Interviewer: The target is a NarL/FixJ family DNA-binding response regulator: MTTTVEAVGTTTYGPPRRRVPVGVHASDPILRAGVVHQLRQRPEVDLLPEEDAERASVALVVVDQVDEETTRLLRRLRHGDARVGLVVGRFERTALQSAIECGVAAVLRRATATGERLVEMVTAMSRGEGVLPGDLLGHLIDHVGRLQREVLDPRGLTLSTLTAREVDVLRLIAEGFDTAEIAAKMSYSERTVKNILHEITTRLHLRNRAHAVGYALRQGLI

The starting binder is a nanobody, numbered sequentially: QVQLVESGGGLVQAGGSLRLSCAASRRISDLFFMAWFRQAPGKEREFVAKIDPRSGSTTYGDSVKGRFTISRDKGKNTVYLQMDSLKPEDTAVYYCAALRVTKLKGFIYFKNYWGQGTQVTVSS

A model of the two together, with the target as the first chain:
Amino acid sequence: MTTTVEAVGTTTYGPPRRRVPVGVHASDPILRAGVVHQLRQRPEVDLLPEEDAERASVALVVVDQVDEETTRLLRRLRHGDARVGLVVGRFERTALQSAIECGVAAVLRRATATGERLVEMVTAMSRGEGVLPGDLLGHLIDHVGRLQREVLDPRGLTLSTLTAREVDVLRLIAEGFDTAEIAAKMSYSERTVKNILHEITTRLHLRNRAHAVGYALRQGLI
Amino acid sequence: QVQLVESGGGLVQAGGSLRLSCAASRRISDLFFMAWFRQAPGKEREFVAKIDPRSGSTTYGDSVKGRFTISRDKGKNTVYLQMDSLKPEDTAVYYCAALRVTKLKGFIYFKNYWGQGTQVTVSS
Repeated sequence: MTTTVEAVGTTTYGPPRRRVPVGVHASDPILRAGVVHQLRQRPEVDLLPEEDAERASVALVVVDQVDEETTRLLRRLRHGDARVGLVVGRFERTALQSAIECGVAAVLRRATATGERLVEMVTAMSRGEGVLPGDLLGHLIDHVGRLQREVLDPRGLTLSTLTAREVDVLRLIAEGFDTAEIAAKMSYSERTVKNILHEITTRLHLRNRAHAVGYALRQGLI
Repeated sequence: QVQLVESGGGLVQAGGSLRLSCAASRRISDLFFMAWFRQAPGKEREFVAKIDPRSGSTTYGDSVKGRFTISRDKGKNTVYLQMDSLKPEDTAVYYCAALRVTKLKGFIYFKNYWGQGTQVTVSS
């Protein structure tokens, strides 16, 4: 394959350096400690405390392998503004498809996850780039249509979009709050909340609010 | 950076034809592929066609096979979508897209680019 090379070490590096806010999502404390240790030493990275990880511009999900719990996390993170990267111990072909469908922008195998590689990945993600191990290029090519949409869409793979306020409304409904309670919590009028729900159901051709919550849960939007 | 500008959309009668163009701000041979997607009101964005601008190899979505043809002109840095036998179901905003791929030290770096879209309306 012949492509134009725009490597990190070229003269294309331009604006003043900015620290990239990074959040680490890892349930295994040993895996978390390893990634945190590598990133803490790097001036390119503003590593956020665990309680602030949801505010990051780059989210790193660190797992041994991609399972259902990981997939649910990836879908949740897709709703935020963060670019999501996956640091993974074992990464099979089927996991690649799932990760791309969930909007993952970068994949790094843990065996090669040095501090330098992590910084390269984080930096590329902050510029809107995706990063994959070179051996996975063929798998991207093999998934015509859906993967091309998912790779080409900067927000990820879902074609149904809910705004942040729409997601917040649906989450509160799923938690059992009524229109008045939602309005109070979000500092909206009840009319505004009803209008938001109407716009969701009309746009997505859904029957009612319960259907909208079910749709959002099945699509991983909430 | 890559800028993509679509043109050629418009209103056409069912059974008619339309040709979309996508002009790129850089050599299209530098891009891994270029593609067309479309999005109808209230529907998910749908893959239409892609082309490898170097080899000319093409792939089509199931709903447009046999009716649409993607092609390129490397001299004009432009990709085309010839749409024949148009149906009302083809009504959508059509987007040009490109994927740029760079290889460095065993990794691939990729970035996608989208145009602003052009409206195609097929009346009965």

Where do they meet?

Designer: The binder's CDR3 loop pairs backbone to backbone with the target strand around G130 to L132, while CDR1 and framework residues cover target I141, Q148 and L152. Every structure, gain, loss and tie here is computed, not measured.

Interviewer: Round one is L99Y/I108K. Binder L99 grazes target V151 and L152; binder I108 pairs with target L132 and touches L137. True or false: the variant would outperform the start.

Designer: False, it is predicted to underperform badly, with no reliable pose. Extra bulk or a buried charge could be responsible. Neither change stays.

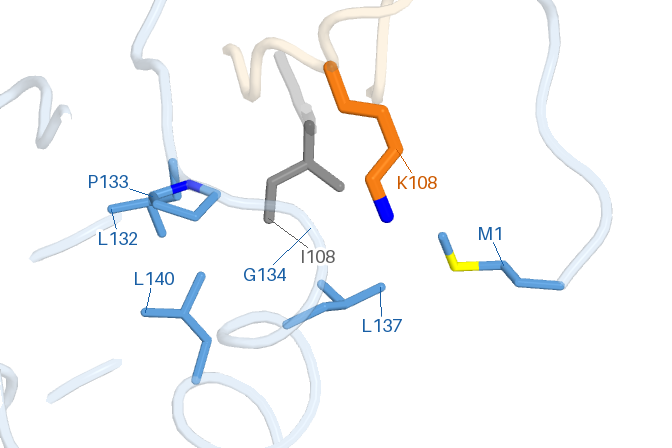
I108K overlaid on the earlier pose, with the old side chain gray, the new orange, and target residues including L132 and L137 blue. The close-ups each come from a single predicted structure, whose polar contacts are dashed; the text counts only contacts that most of the models share.

Interviewer: Binder N112 hydrogen-bonds to the backbone of target V151 and L152. Predict how N112F affects complex formation.

Designer: It is predicted to be favoured, making this the baseline. The pose shifts, F112 rests on target V151, and binder K105 gains a salt bridge to target E116. This greasy patch probably suits a ring better than an amide.

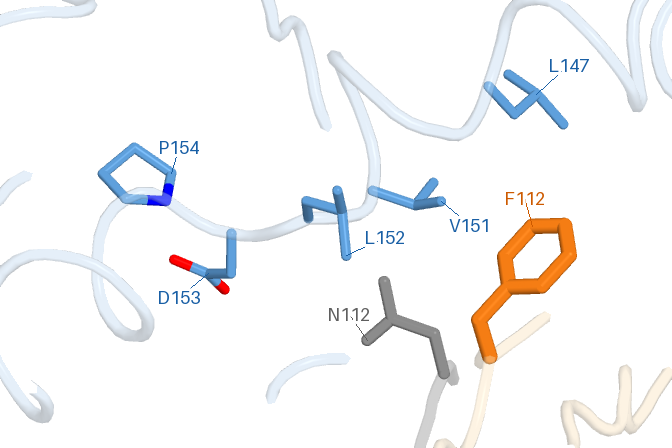
N112F beside target V151 and L152.

Interviewer: Binder F32 touches target L137 and I141; binder F110 lies along target G130 to L132 and L140. Is F32A/F110Y worse at binding than the baseline?

Designer: No, it is predicted to be better, and both changes stay. In a shifted pose, A32 only brushes target I141, while Y110 adds a hydrogen bond to target A105's backbone. Either that bond or reduced crowding might help.

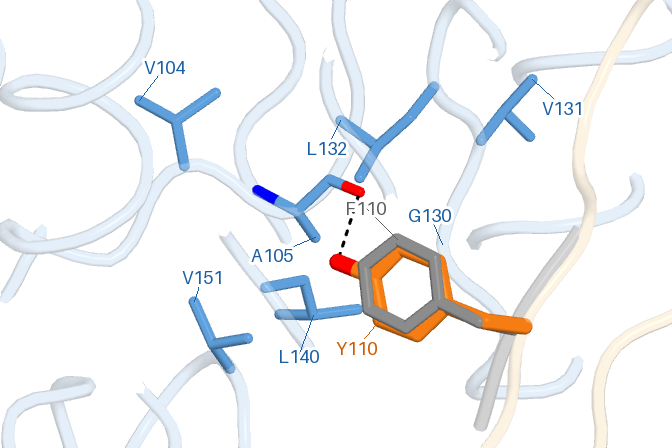
F110Y near target A105, L132 and L140.

Interviewer: Binder K105 forms salt bridges with target E116 and E120. True or false: K105G would outperform the baseline.

Designer: False, the prediction is roughly a tie, so lysine stays. Glycine holds no lasting contact, suggesting those bridges add little, perhaps because water competes for the charges.

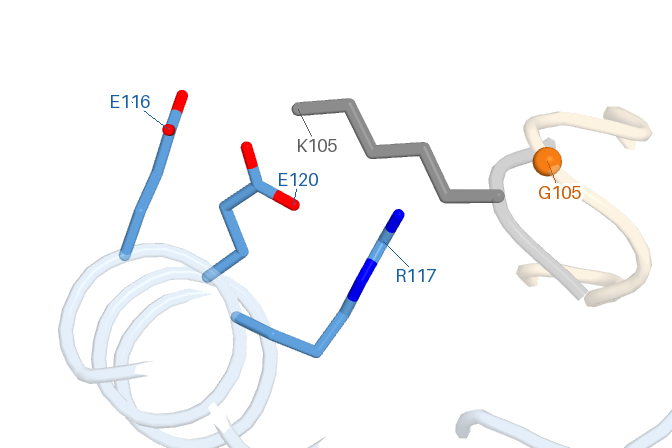
K105G near target E116, R117 and E120.

Interviewer: Binder Y110 sits against target V131, L132, L140 and V151. What does Y110K do to complex formation?

Designer: It is predicted to be strongly disfavoured, and no dependable pose emerges. Lysine probably puts a charge where hydrophobic packing is needed.

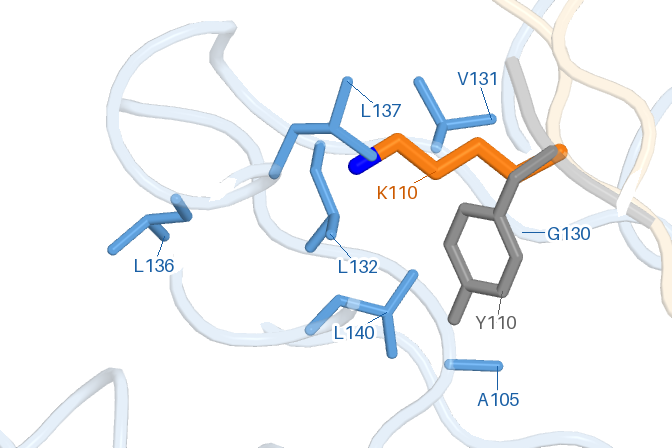
Y110K overlaid on the earlier pose, near target L132 and L140.

Interviewer: Binder K50, in CDR2, leans on target V144. Is K50I worse than the baseline?

Designer: Yes, predicted binding is worse. Isoleucine reaches target V151 and L152, but the pose moves and binder V101 and F112 lose contacts. The local gain may cost CDR3 its fit.

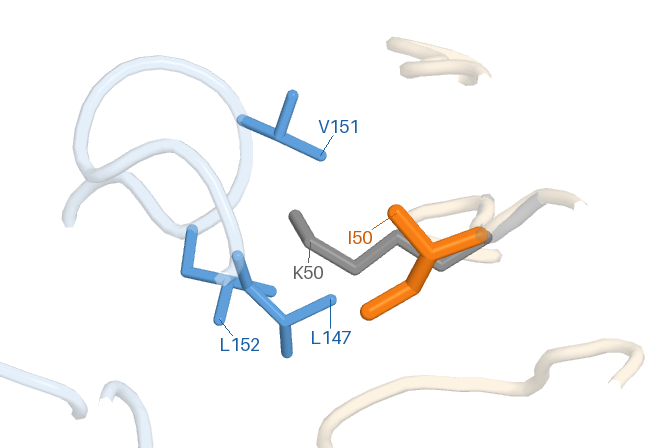
K50I near target V151 and L152, with the old binder overlaid on the new pose.

Interviewer: Binder F107 nestles against target L108, R117 and V131. True or false: F107L would outperform the baseline.

Designer: True, according to the prediction, and it is carried forward. Leucine touches the same residues, so contacts alone don't explain the gain; a smaller side chain may fit more comfortably.

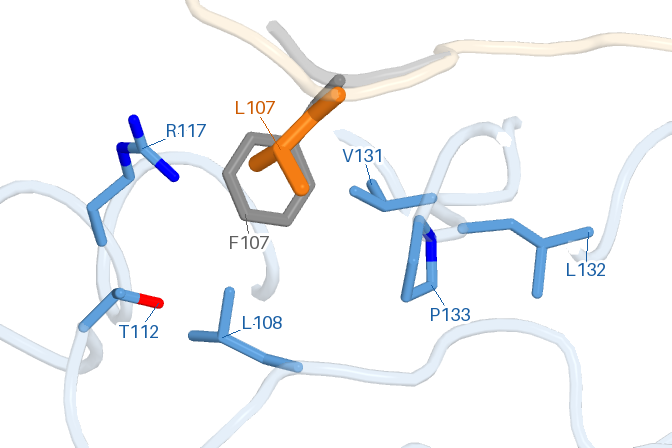
F107L among target L108, R117 and V131.

Interviewer: Binder F33 covers target I141 and V144; binder K105 bonds to target R117 and E120. Predict the outcome of F33L/K105G.

Designer: Complex formation is predicted to be about unchanged, so neither is adopted. The pose shifts, L33 keeps only target V144, and the salt bridge goes. New hydrogen bonds from binder K50 and G106 may compensate.

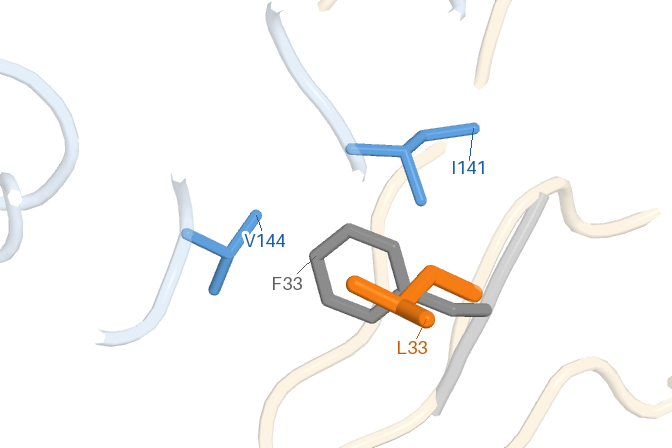
F33L near target I141 and V144, with the old binder overlaid on the new pose.

Interviewer: Binder Y110 hydrogen-bonds to target A105 and G130 while covering the strand. Is Y110T worse than the baseline?

Designer: Yes, it is expected to bind less well. Threonine still bonds to target G130 and touches L140, but loses A105, V131 and L132. Backbone pairing apparently cannot replace the ring's packing.

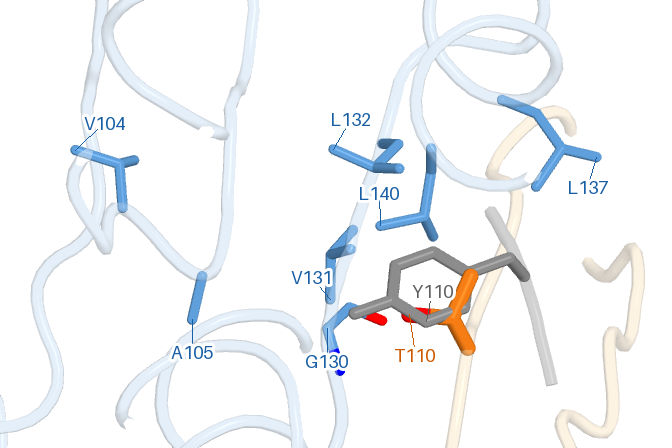
Y110T beside target G130, L132 and L140.

Interviewer: Binder L99 now rests on target L140. True or false: L99I would outperform the baseline.

Designer: False, it is predicted to underperform. Isoleucine still meets target L140, but the pose shifts and binder F112 loses that residue. Branching nearer the backbone may fit poorly here.

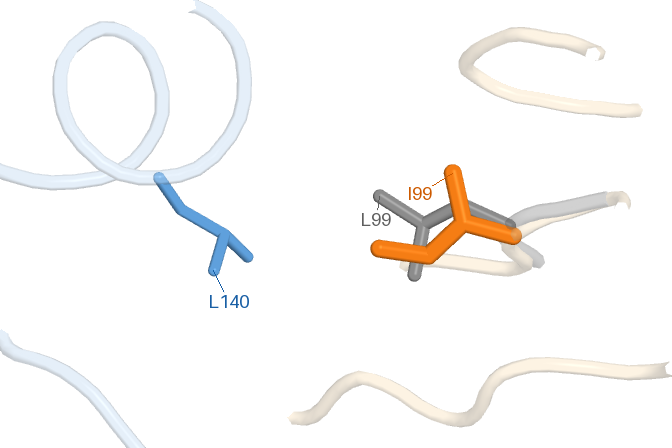
L99I against target L140, with the old binder overlaid on the new pose.

Interviewer: Binder K111 bonds to the backbone of target R127 and touches G128 and E129. Predict the effect of K111R.

Designer: Computed complex formation is essentially unaffected, so lysine remains. Arginine keeps the bond and the target E129 contact, though it sits near the positive target R155. The two seem to do much the same job.

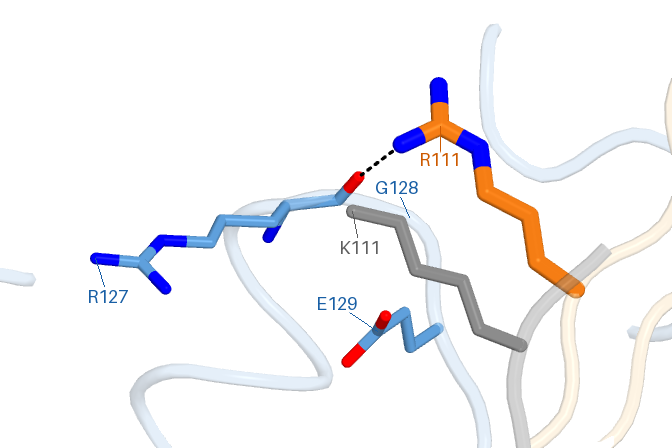
K111R beside target R127, G128 and E129.

Interviewer: Binder F33 contacts target I141 and V144, while binder D52 has no stable partner. Is F33L/D52L worse than the baseline?

Designer: No, it is modelled as better and becomes the baseline. L33 keeps both contacts, L52 grazes target I141, and binder K50 and G106 gain hydrogen bonds. Removing a charge beside a hydrophobic patch may help, but D52L never appears alone.

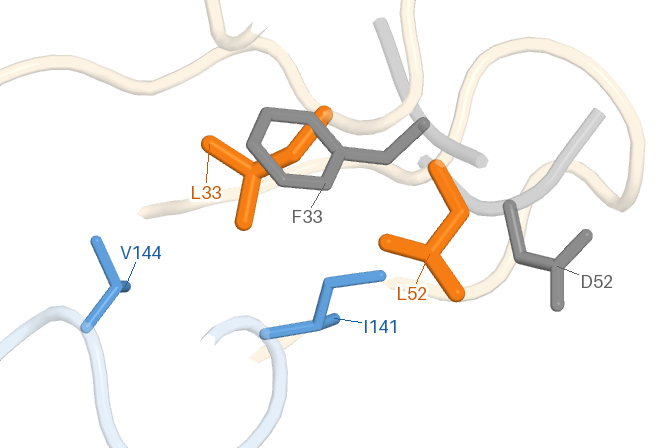
F33L/D52L near target I141 and V144.

Interviewer: Binder L99 still touches target L140. True or false: L99Y alone would outperform the baseline.

Designer: False, predicted binding is far worse. Tyrosine reaches target L140 and V144, but the pose shifts and binder F37, Y110 and F112 each lose a contact. The ring probably acts as a wedge. That could also explain round one, leaving I108K's own effect unknown.

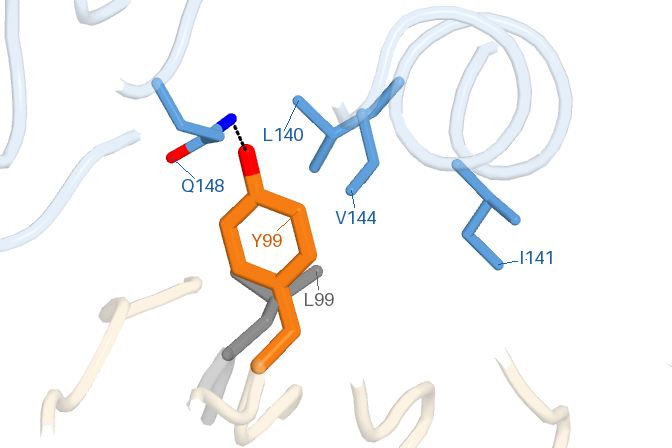
L99Y near target L140 and V144.

Interviewer: Binder Y110 has that hydrogen bond to target A105. How does Y110F affect complex formation?

Designer: It is predicted to stay about level, so tyrosine remains. Phenylalanine loses that bond but keeps the ring contacts and strand pairing. The hydroxyl looks dispensable, hinting that F32A mattered in round three, although the background differs.

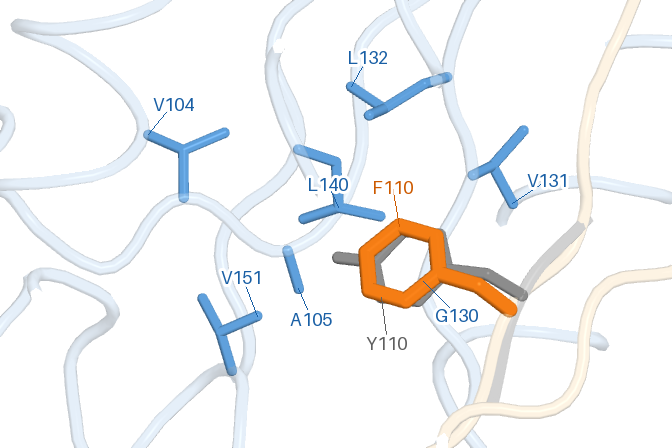
Y110F among target A105, L132, L140 and V151.

Interviewer: Which design is best overall?

Designer: F32A/F33L/D52L/F107L/F110Y/N112F, which has a confidently modelled interface and is predicted to bind far better than the start: QVQLVESGGGLVQAGGSLRLSCAASRRISDLALMAWFRQAPGKEREFVAKILPRSGSTTYGDSVKGRFTISRDKGKNTVYLQMDSLKPEDTAVYYCAALRVTKLKGLIYYKFYWGQGTQVTVSS

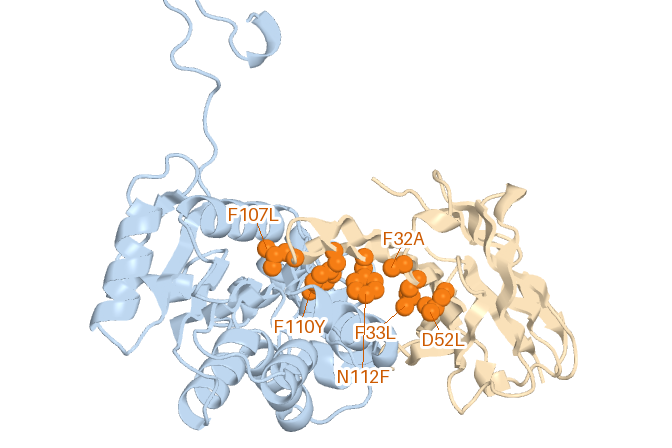
The final complex, with the target pale blue, the binder pale orange and the changed side chains as orange spheres.

Interviewer: What does this target want from a binder?

Designer: The predictions favour a CDR3 that pairs with the target strand through binder I108 and Y110, supported by hydrophobic packing. On the binder, that means an aromatic ring at 110, phenylalanine at 112, and leucine at 99 and 107. Alanine at 32 and leucines at 33 and 52 also suit it, though they come from paired changes. The salt bridges from 105 look optional, and 111 accepts lysine or arginine. Avoid lysine or threonine at 110, tyrosine or isoleucine at 99, and isoleucine at 50: extra hydrophobic contact seems of little use when it unseats the neighbours.